Q: The target is a CULT domain-containing protein from Oceanidesulfovibrio.

Target sequence: MTFDDQPCAHLRQLLEDADTPTAPPLDDVDYEDETETSDSGGNILRCRSCGHAITKASFRTQKGGRHCHVFCNPSGIVFEIGIFSAAPGAALTGQPSSEFTWFPEHSWRIAVCGSCLVHLGWIWSGPAGMFYGLVLNMLVEDS

Starting minibinder: MIYRVRLTLKDGTEVVVDIDADKQPESGVLSDSADYRSKADGKRRSLHVVLNPEKRVASAFLLGGPADRPLTQEEIDSMKVEIEELQ

Structure prediction before any mutation:
Amino acid sequence: MTFDDQPCAHLRQLLEDADTPTAPPLDDVDYEDETETSDSGGNILRCRSCGHAITKASFRTQKGGRHCHVFCNPSGIVFEIGIFSAAPGAALTGQPSSEFTWFPEHSWRIAVCGSCLVHLGWIWSGPAGMFYGLVLNMLVEDS
Amino acid sequence: MIYRVRLTLKDGTEVVVDIDADKQPESGVLSDSADYRSKADGKRRSLHVVLNPEKRVASAFLLGGPADRPLTQEEIDSMKVEIEELQ
Repeated sequence: MTFDDQPCAHLRQLLEDADTPTAPPLDDVDYEDETETSDSGGNILRCRSCGHAITKASFRTQKGGRHCHVFCNPSGIVFEIGIFSAAPGAALTGQPSSEFTWFPEHSWRIAVCGSCLVHLGWIWSGPAGMFYGLVLNMLVEDS
Repeated sequence: MIYRVRLTLKDGTEVVVDIDADKQPESGVLSDSADYRSKADGKRRSLHVVLNPEKRVASAFLLGGPADRPLTQEEIDSMKVEIEELQ
């Protein structure tokens, strides 16, 4: 079913959306929020919903020669994900699945924010190891 | 402690997910899945539900069937959710 993924070409406009949703003032204070000094590894990327530290810029990596991937699921929902080698602030849930995986030879598990538990993306596991695909508009990078 | 989560989806389908807090994976995330039959198309599906510490649905994921995915926040907000603590 390789042909059905072509219809998402016009969705690149969604990647240029100027108005990324502002993180809601849900629980913007985490009493255990380690204001971790991440001088090594670049800027921290935080959960948009609660500010919890999820990953770092130094953990950006590539799959298939690209960091950024745009996928449509069969329901027509577009996800722009970035590939990361690690996401210490994420928690995993659900069982591994290979159904309709976006990365051949890889199974996926659901990744959620380790603090507020909103969906952030997936971990993929395959023969060469694992990587995270995190939905970029669910993250806010420190400057 | 078992949390029985009764969800009414937008299409009227009722799903019951029992989450046993004492049997969670090492992460401690309150979550579990349940199978159901969709009223919209009659197909069997599985819904994975994640609760936050306030015992509200923090995220949900549609599993099985055609390549399913996380529910959007709009979909989560459209569900009627009742949570009951069981022994």

A: All structures and binding outcomes here are computational predictions, not measurements.

Q: How does N52Q+S59D+L63I+P66F affect complex formation?

A: It is predicted to be disfavoured, and no reliable pose emerges. Binder S59, on a strand, originally hydrogen-bonds to the backbone of target L117 and rests against V118; the other three sit in loops and only graze the target. Aspartate may disrupt that bond, but no single mutation can be blamed.

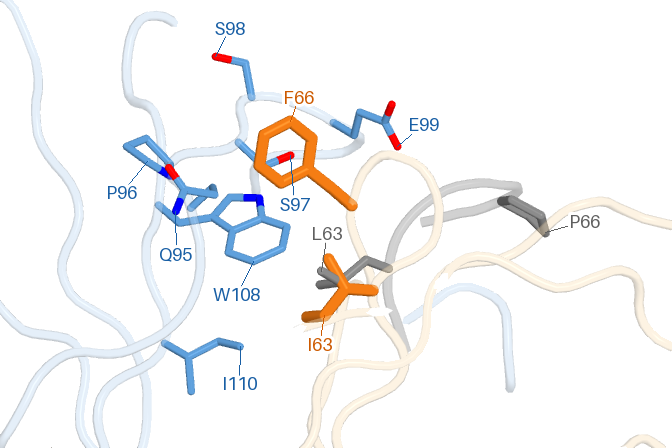
P66F and L63I near target E99, W108 and I110, overlaid on the earlier pose, with old side chains gray, new ones orange and target residues blue. Throughout, dashed lines are the polar contacts of just the one model drawn; the text counts only contacts that most of the models share.

Q: Is D68S a better binder, a worse one, or equivalent?

A: A better binder, by prediction. Loop residue D68 has no stable contact, whereas serine settles against target W108. A small, neutral side chain probably suits that aromatic surface better than a charged one. This becomes the parent sequence.

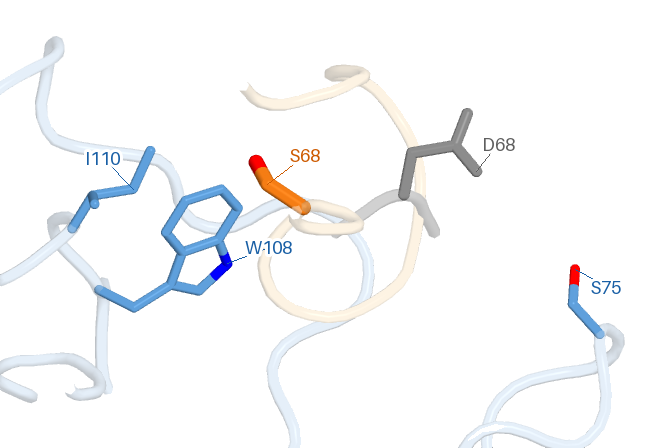
D68S with target S75, W108 and I110.

Q: Does V29F improve recognition of the target?

A: No, predicted recognition worsens sharply. The loop valine lies against target L117, and with phenylalanine no dependable pose is found. The ring may be too bulky here.

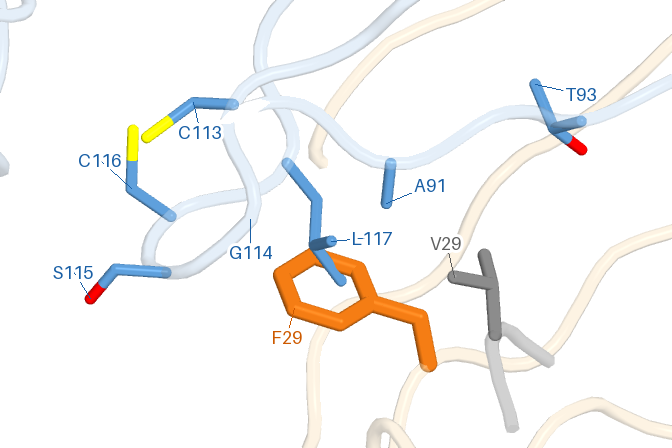
V29F overlaid on the earlier pose, near target A91, T93 and L117.

Q: Does S33E loosen the binder's hold?

A: Yes, the modelled hold is reduced. This strand position goes from no lasting contact to brushing target Q95, while binder H48 shifts its packing from target G94 to T93. These small changes offer no clear explanation.

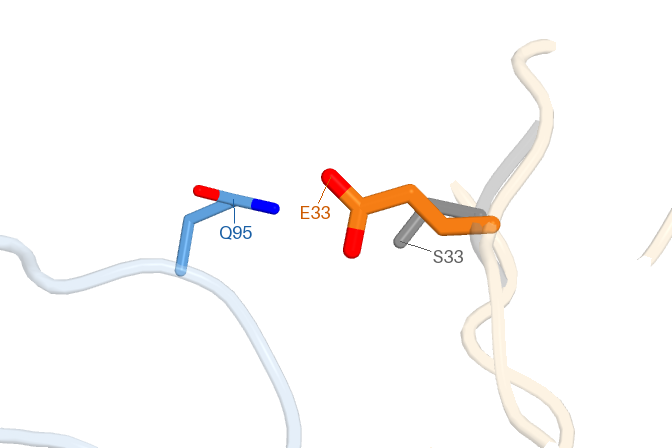
S33E beside target Q95.

Q: What does G64D do to complex formation?

A: It is predicted to be strongly disfavoured, with no trustworthy pose. The loop glycine skims target E99, so aspartate may bring like charges together, or restrict a backbone that needs glycine's flexibility.

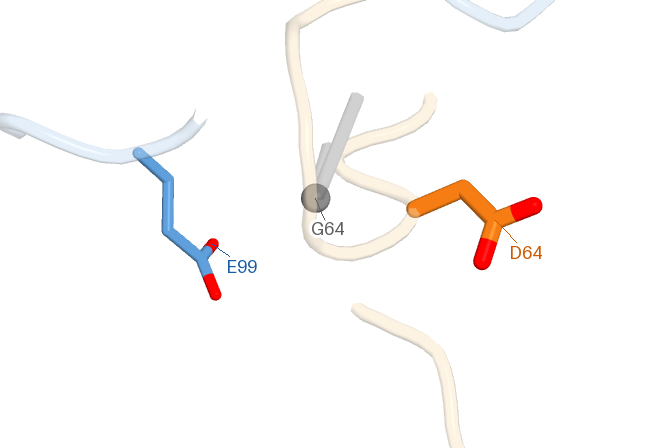
G64D beside target E99.

Q: Is M1Q+S31D+S33E+H48L better, worse or equivalent?

A: It is a better predicted binder and becomes the parent sequence. On adjacent binder strands, D31 keeps serine's hydrogen bond to target T93 and adds one to the G94 backbone, while L48 replaces histidine's bonds to both with packing. Binder F61 gains contact with target V112, though binder E26 loses a salt bridge to target R109. Q1 stays clear of the target and E33 only grazes Q95. Positions 31 and 48 may be dividing the polar and nonpolar work, but this step isolates neither.

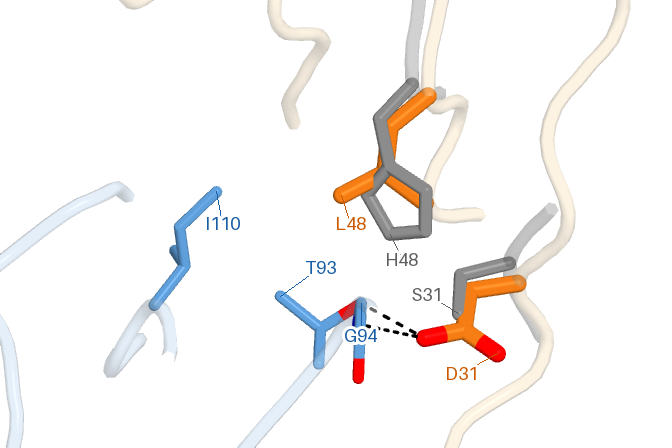
H48L and S31D with target T93, G94 and I110.

Q: Does L48T improve recognition?

A: No, computed recognition is much worse. Leucine covers target T93 and G94, while the shorter, more polar threonine yields no reliable pose. It probably cannot fill the same space.

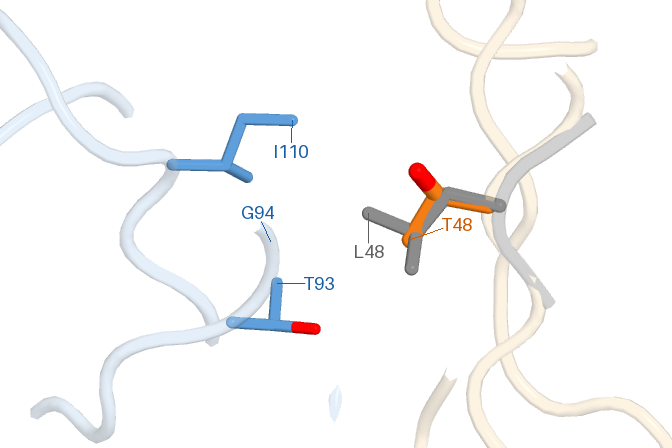
L48T with target T93, G94 and I110.

Q: Does E33R+F61Y+G65N+R69H weaken the hold?

A: Yes, the predicted hold falls greatly. Strand residue F61 sits on target I110, V112 and H119, and tyrosine loses V112. R33 and N65 give up faint contacts with target Q95 and E99, while H69 still meets I77. Tyrosine's hydroxyl may suit the nonpolar patch poorly, though any of these mutations could contribute.

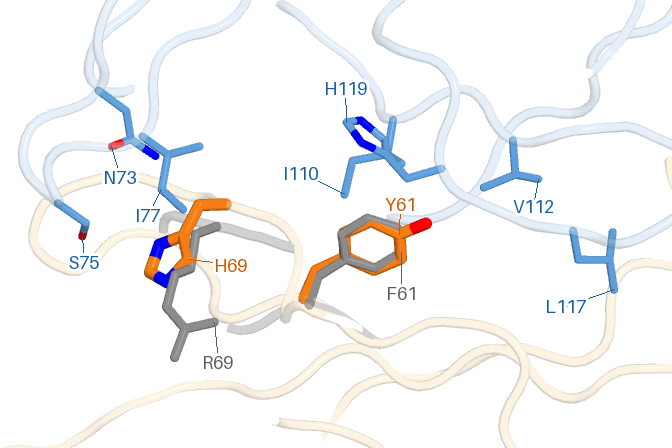
F61Y and R69H near target I77, I110, V112 and H119.

Q: How does S46N affect complex formation?

A: It is predicted to be favoured, and N46 joins the parent sequence. Neither serine nor asparagine at this strand position touches the target steadily, so the contacts do not explain the gain.

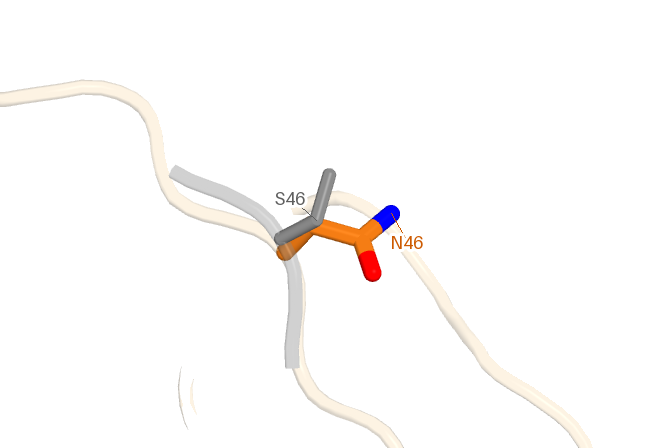
S46N, with no target residue close enough to show.

Q: Is Q73R better, worse or equivalent?

A: Worse, in the prediction. This helix position lacks stable contact either way, yet the pose shifts. Binder V29 gains packing on target A91 and L117, and binder N52 bonds to the target G114 backbone. Binder A58, A67 and R69 lose their contacts with target L117, S75 and I77, respectively. Why the pose moves is unclear.

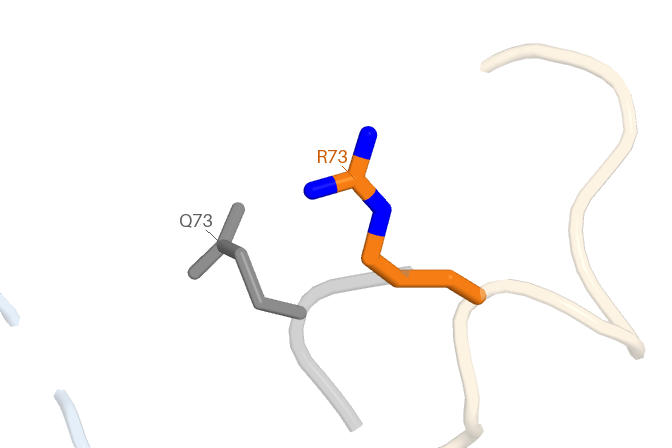
Q73R with the old binder overlaid on the new pose and no target residue close enough to show.

Q: Does E33W improve recognition?

A: No, recognition is expected to drop steeply. Glutamate's light touch on target Q95 disappears, and tryptophan finds no partner. Binder D31 gains packing on target T93, but binder A67 loses its backbone hydrogen bond to target S75, perhaps an indirect effect of the added bulk.

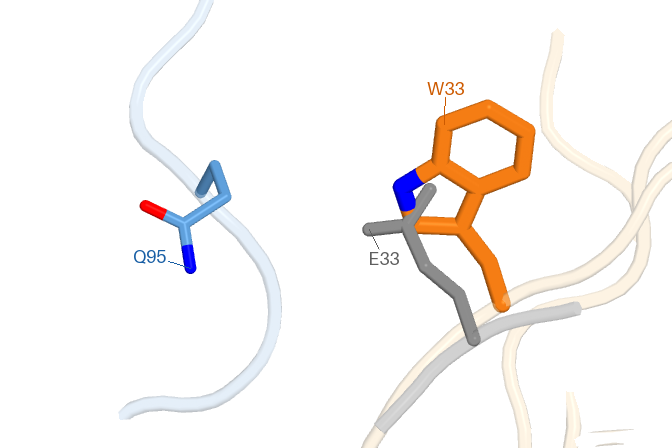
E33W beside target Q95.

Q: Does L48H reduce the hold?

A: Yes, the modelled hold is far weaker. The restored histidine hydrogen-bonds to target T93 and still lies against G94, but the pose shifts, separating binder F61 from target V112 and breaking the bond from binder A67 to target S75. With D31 present, leucine's packing appears more valuable than another polar contact.

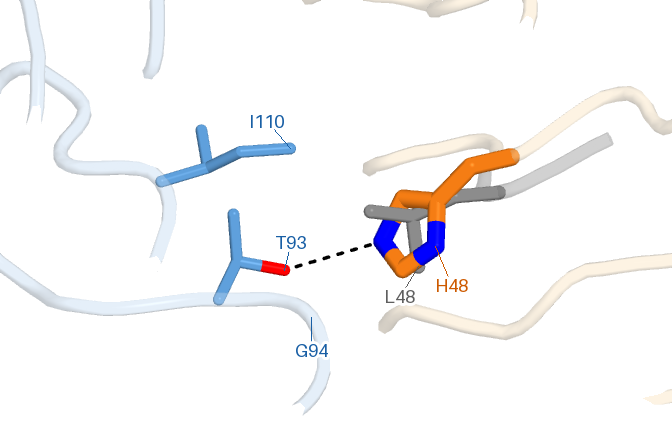
L48H with target T93, G94 and I110.

Q: What does L48P do to complex formation?

A: It is predicted to be heavily disfavoured. Proline keeps contact with target G94 but not T93, and the binder shifts. New contacts with target A91, T93 and S115 come at the cost of those from binder A58 and S59 to target L117, and from binder A67 to target S75. Proline lacks a backbone NH and probably distorts the strand.

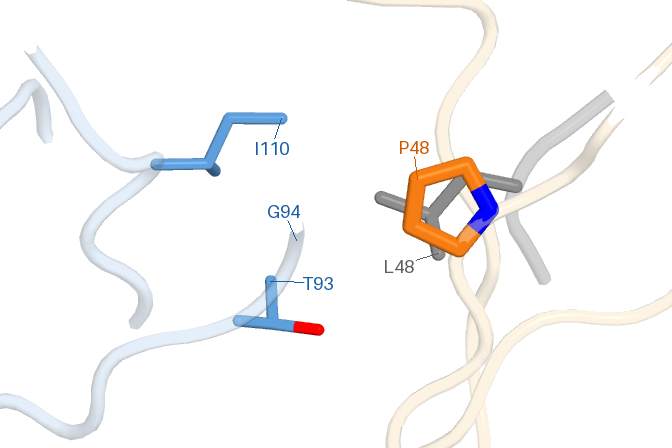
L48P with target T93, G94 and I110.

Q: Is D31Y better, worse or equivalent?

A: A much worse binder, as computed. Tyrosine keeps the bond to the target G94 backbone, packs against T93 and G94, and bonds to R109, but loses aspartate's bond to T93. Binder L48 also comes off target T93, and binder F61 off target V112. The ring seems to displace more useful contacts than it makes.

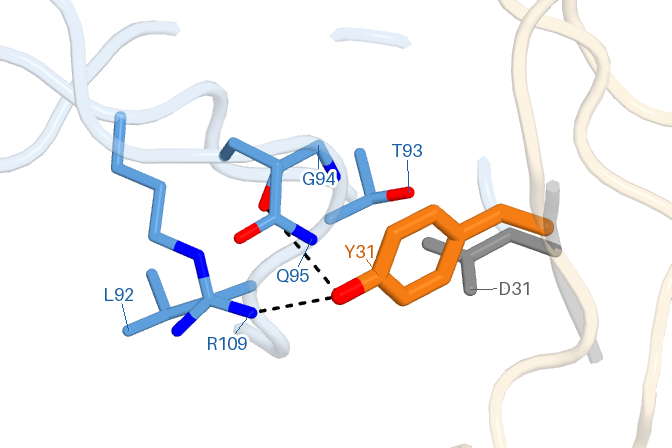
D31Y with target T93, G94 and R109.

Q: Does V29E improve recognition?

A: No, predicted recognition is far poorer, and no credible pose remains. In this parent sequence, valine only skirts target A91 and L92. Charge may be unwelcome beside those nonpolar residues, and since phenylalanine also fares badly, size could matter too.

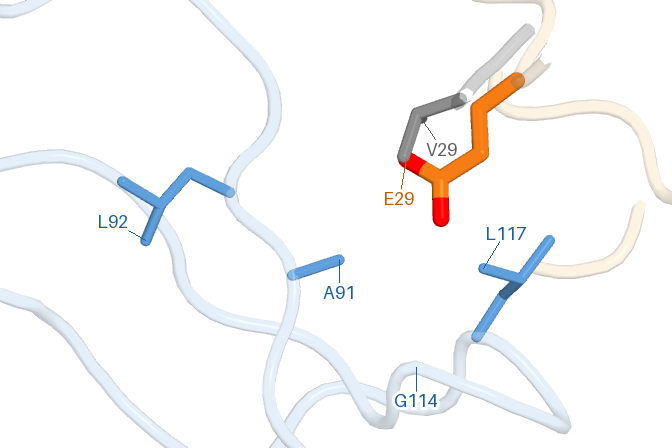
V29E near target A91, L92 and L117.

Q: Does E33S+S59V+G64T+P70M weaken the hold?

A: Yes, the expected hold is greatly reduced, and the binder adopts a different pose. V59 packs against target L117 but cannot make serine's side-chain hydrogen bond. Loop residue M70 keeps proline's contact with target H119 and adds V118, while S33 and T64 lose slight contacts with target Q95 and E99. The missing bond may matter, but its share is unknown.

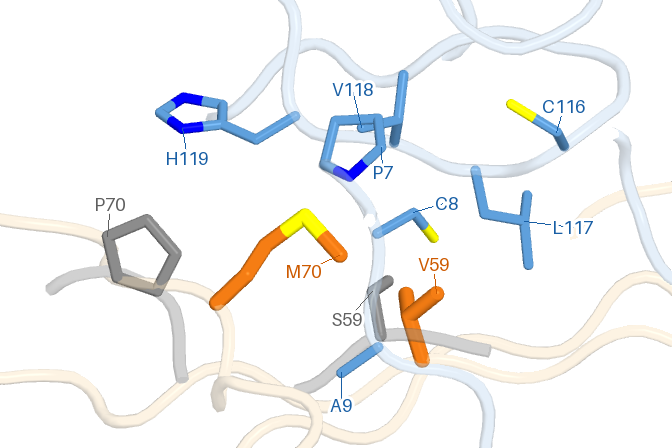
P70M and S59V near target L117, V118 and H119, with the old binder overlaid on the new pose.

Q: How does D31K+L48Y+F61H+G64L affect complex formation?

A: It is predicted to be strongly disfavoured, without a reliable pose. Lysine reverses the charge facing target T93 and G94, tyrosine adds bulk there, histidine brings polarity to target I110 and V112, and leucine replaces the flexible glycine near target E99. Any of these could be responsible.

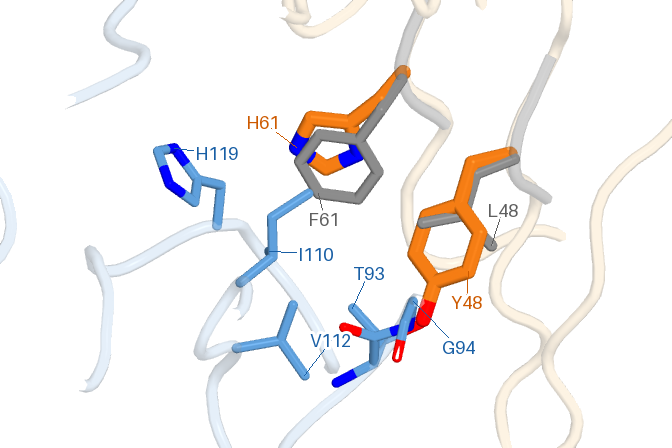
F61H and L48Y overlaid on the earlier pose, near target T93, G94, I110 and V112.

Q: Is D31L+P66K+R69K+P70L better, worse or equivalent?

A: Far worse by prediction, with no convincing pose. Leucine cannot make D31's bonds to target T93 and G94. In the binder's loop, P66 bonds through its backbone to target S75, R69 lies on target I77, and P70 on target H119. Removing both prolines may loosen that loop, though the effects cannot be separated.

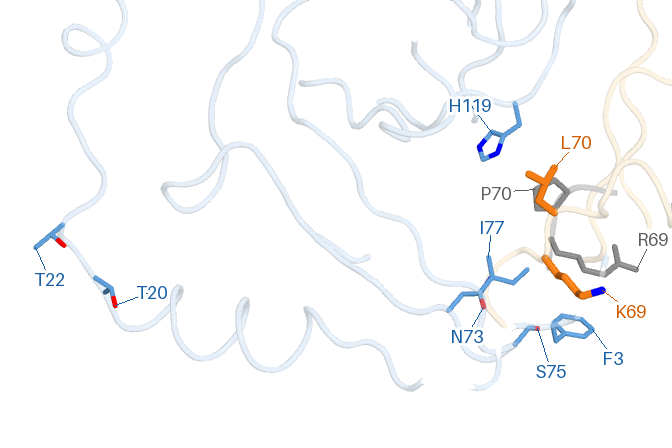
P70L and R69K near target S75, I77 and H119.

Q: Does D31R+V50M+L51I+L63M improve recognition?

A: No, modelled recognition worsens greatly, and the pose cannot be placed reliably. Arginine replaces the short acceptor facing target T93 and G94, and methionine lengthens the strand residue that rests on T93 and L117. Binder L51 and L63 only graze target L117 and I110 beforehand. Crowding around T93 is plausible but unproven.

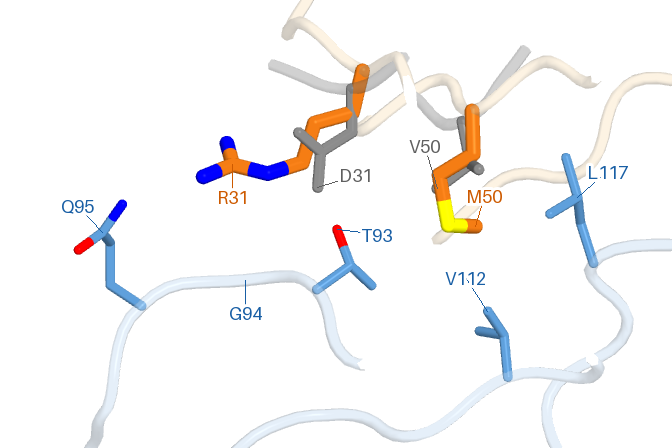
V50M and D31R overlaid on the earlier pose, near target T93, G94 and L117.

Q: Which design is best overall?

A: The one carrying M1Q+S31D+S33E+S46N+H48L+D68S. It is predicted to bind far better than the start, with a confidently modelled interface.

Its sequence: QIYRVRLTLKDGTEVVVDIDADKQPESGVLDDEADYRSKADGKRRNLLVVLNPEKRVASAFLLGGPASRPLTQEEIDSMKVEIEELQ

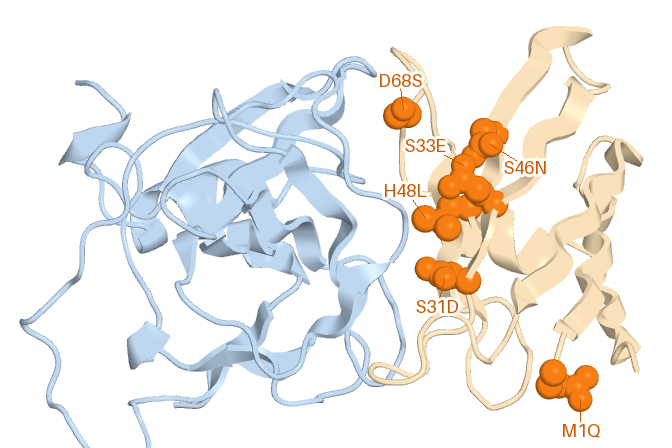
The whole final complex, with the target pale blue, the binder pale orange and side chains that differ from the start as orange spheres.

Q: What does this target want from a binder?

A: At target T93 and G94, the predictions favour a short hydrogen-bond acceptor, binder D31, beside an aliphatic side chain, binder L48. Around target L117, they favour compact binder residues: V50 and A58 for packing, and S59 to bond to its backbone. Binder F61 supplies a nonpolar ring for target I110, V112 and H119.

In the binder's loop, the backbone of P66, A67 and S68 bonds to target S75, while R69 rests on target I77 and P70 on target H119. Small, neutral serine is preferred over aspartate at 68. Binder N46 is also favoured, for no visible reason.

The predictions argue against phenylalanine or glutamate at binder position 29, bulky rings at 31 or 33, threonine, histidine or proline at 48, and aspartate at 64. New contacts tend not to pay when they cost the established ones.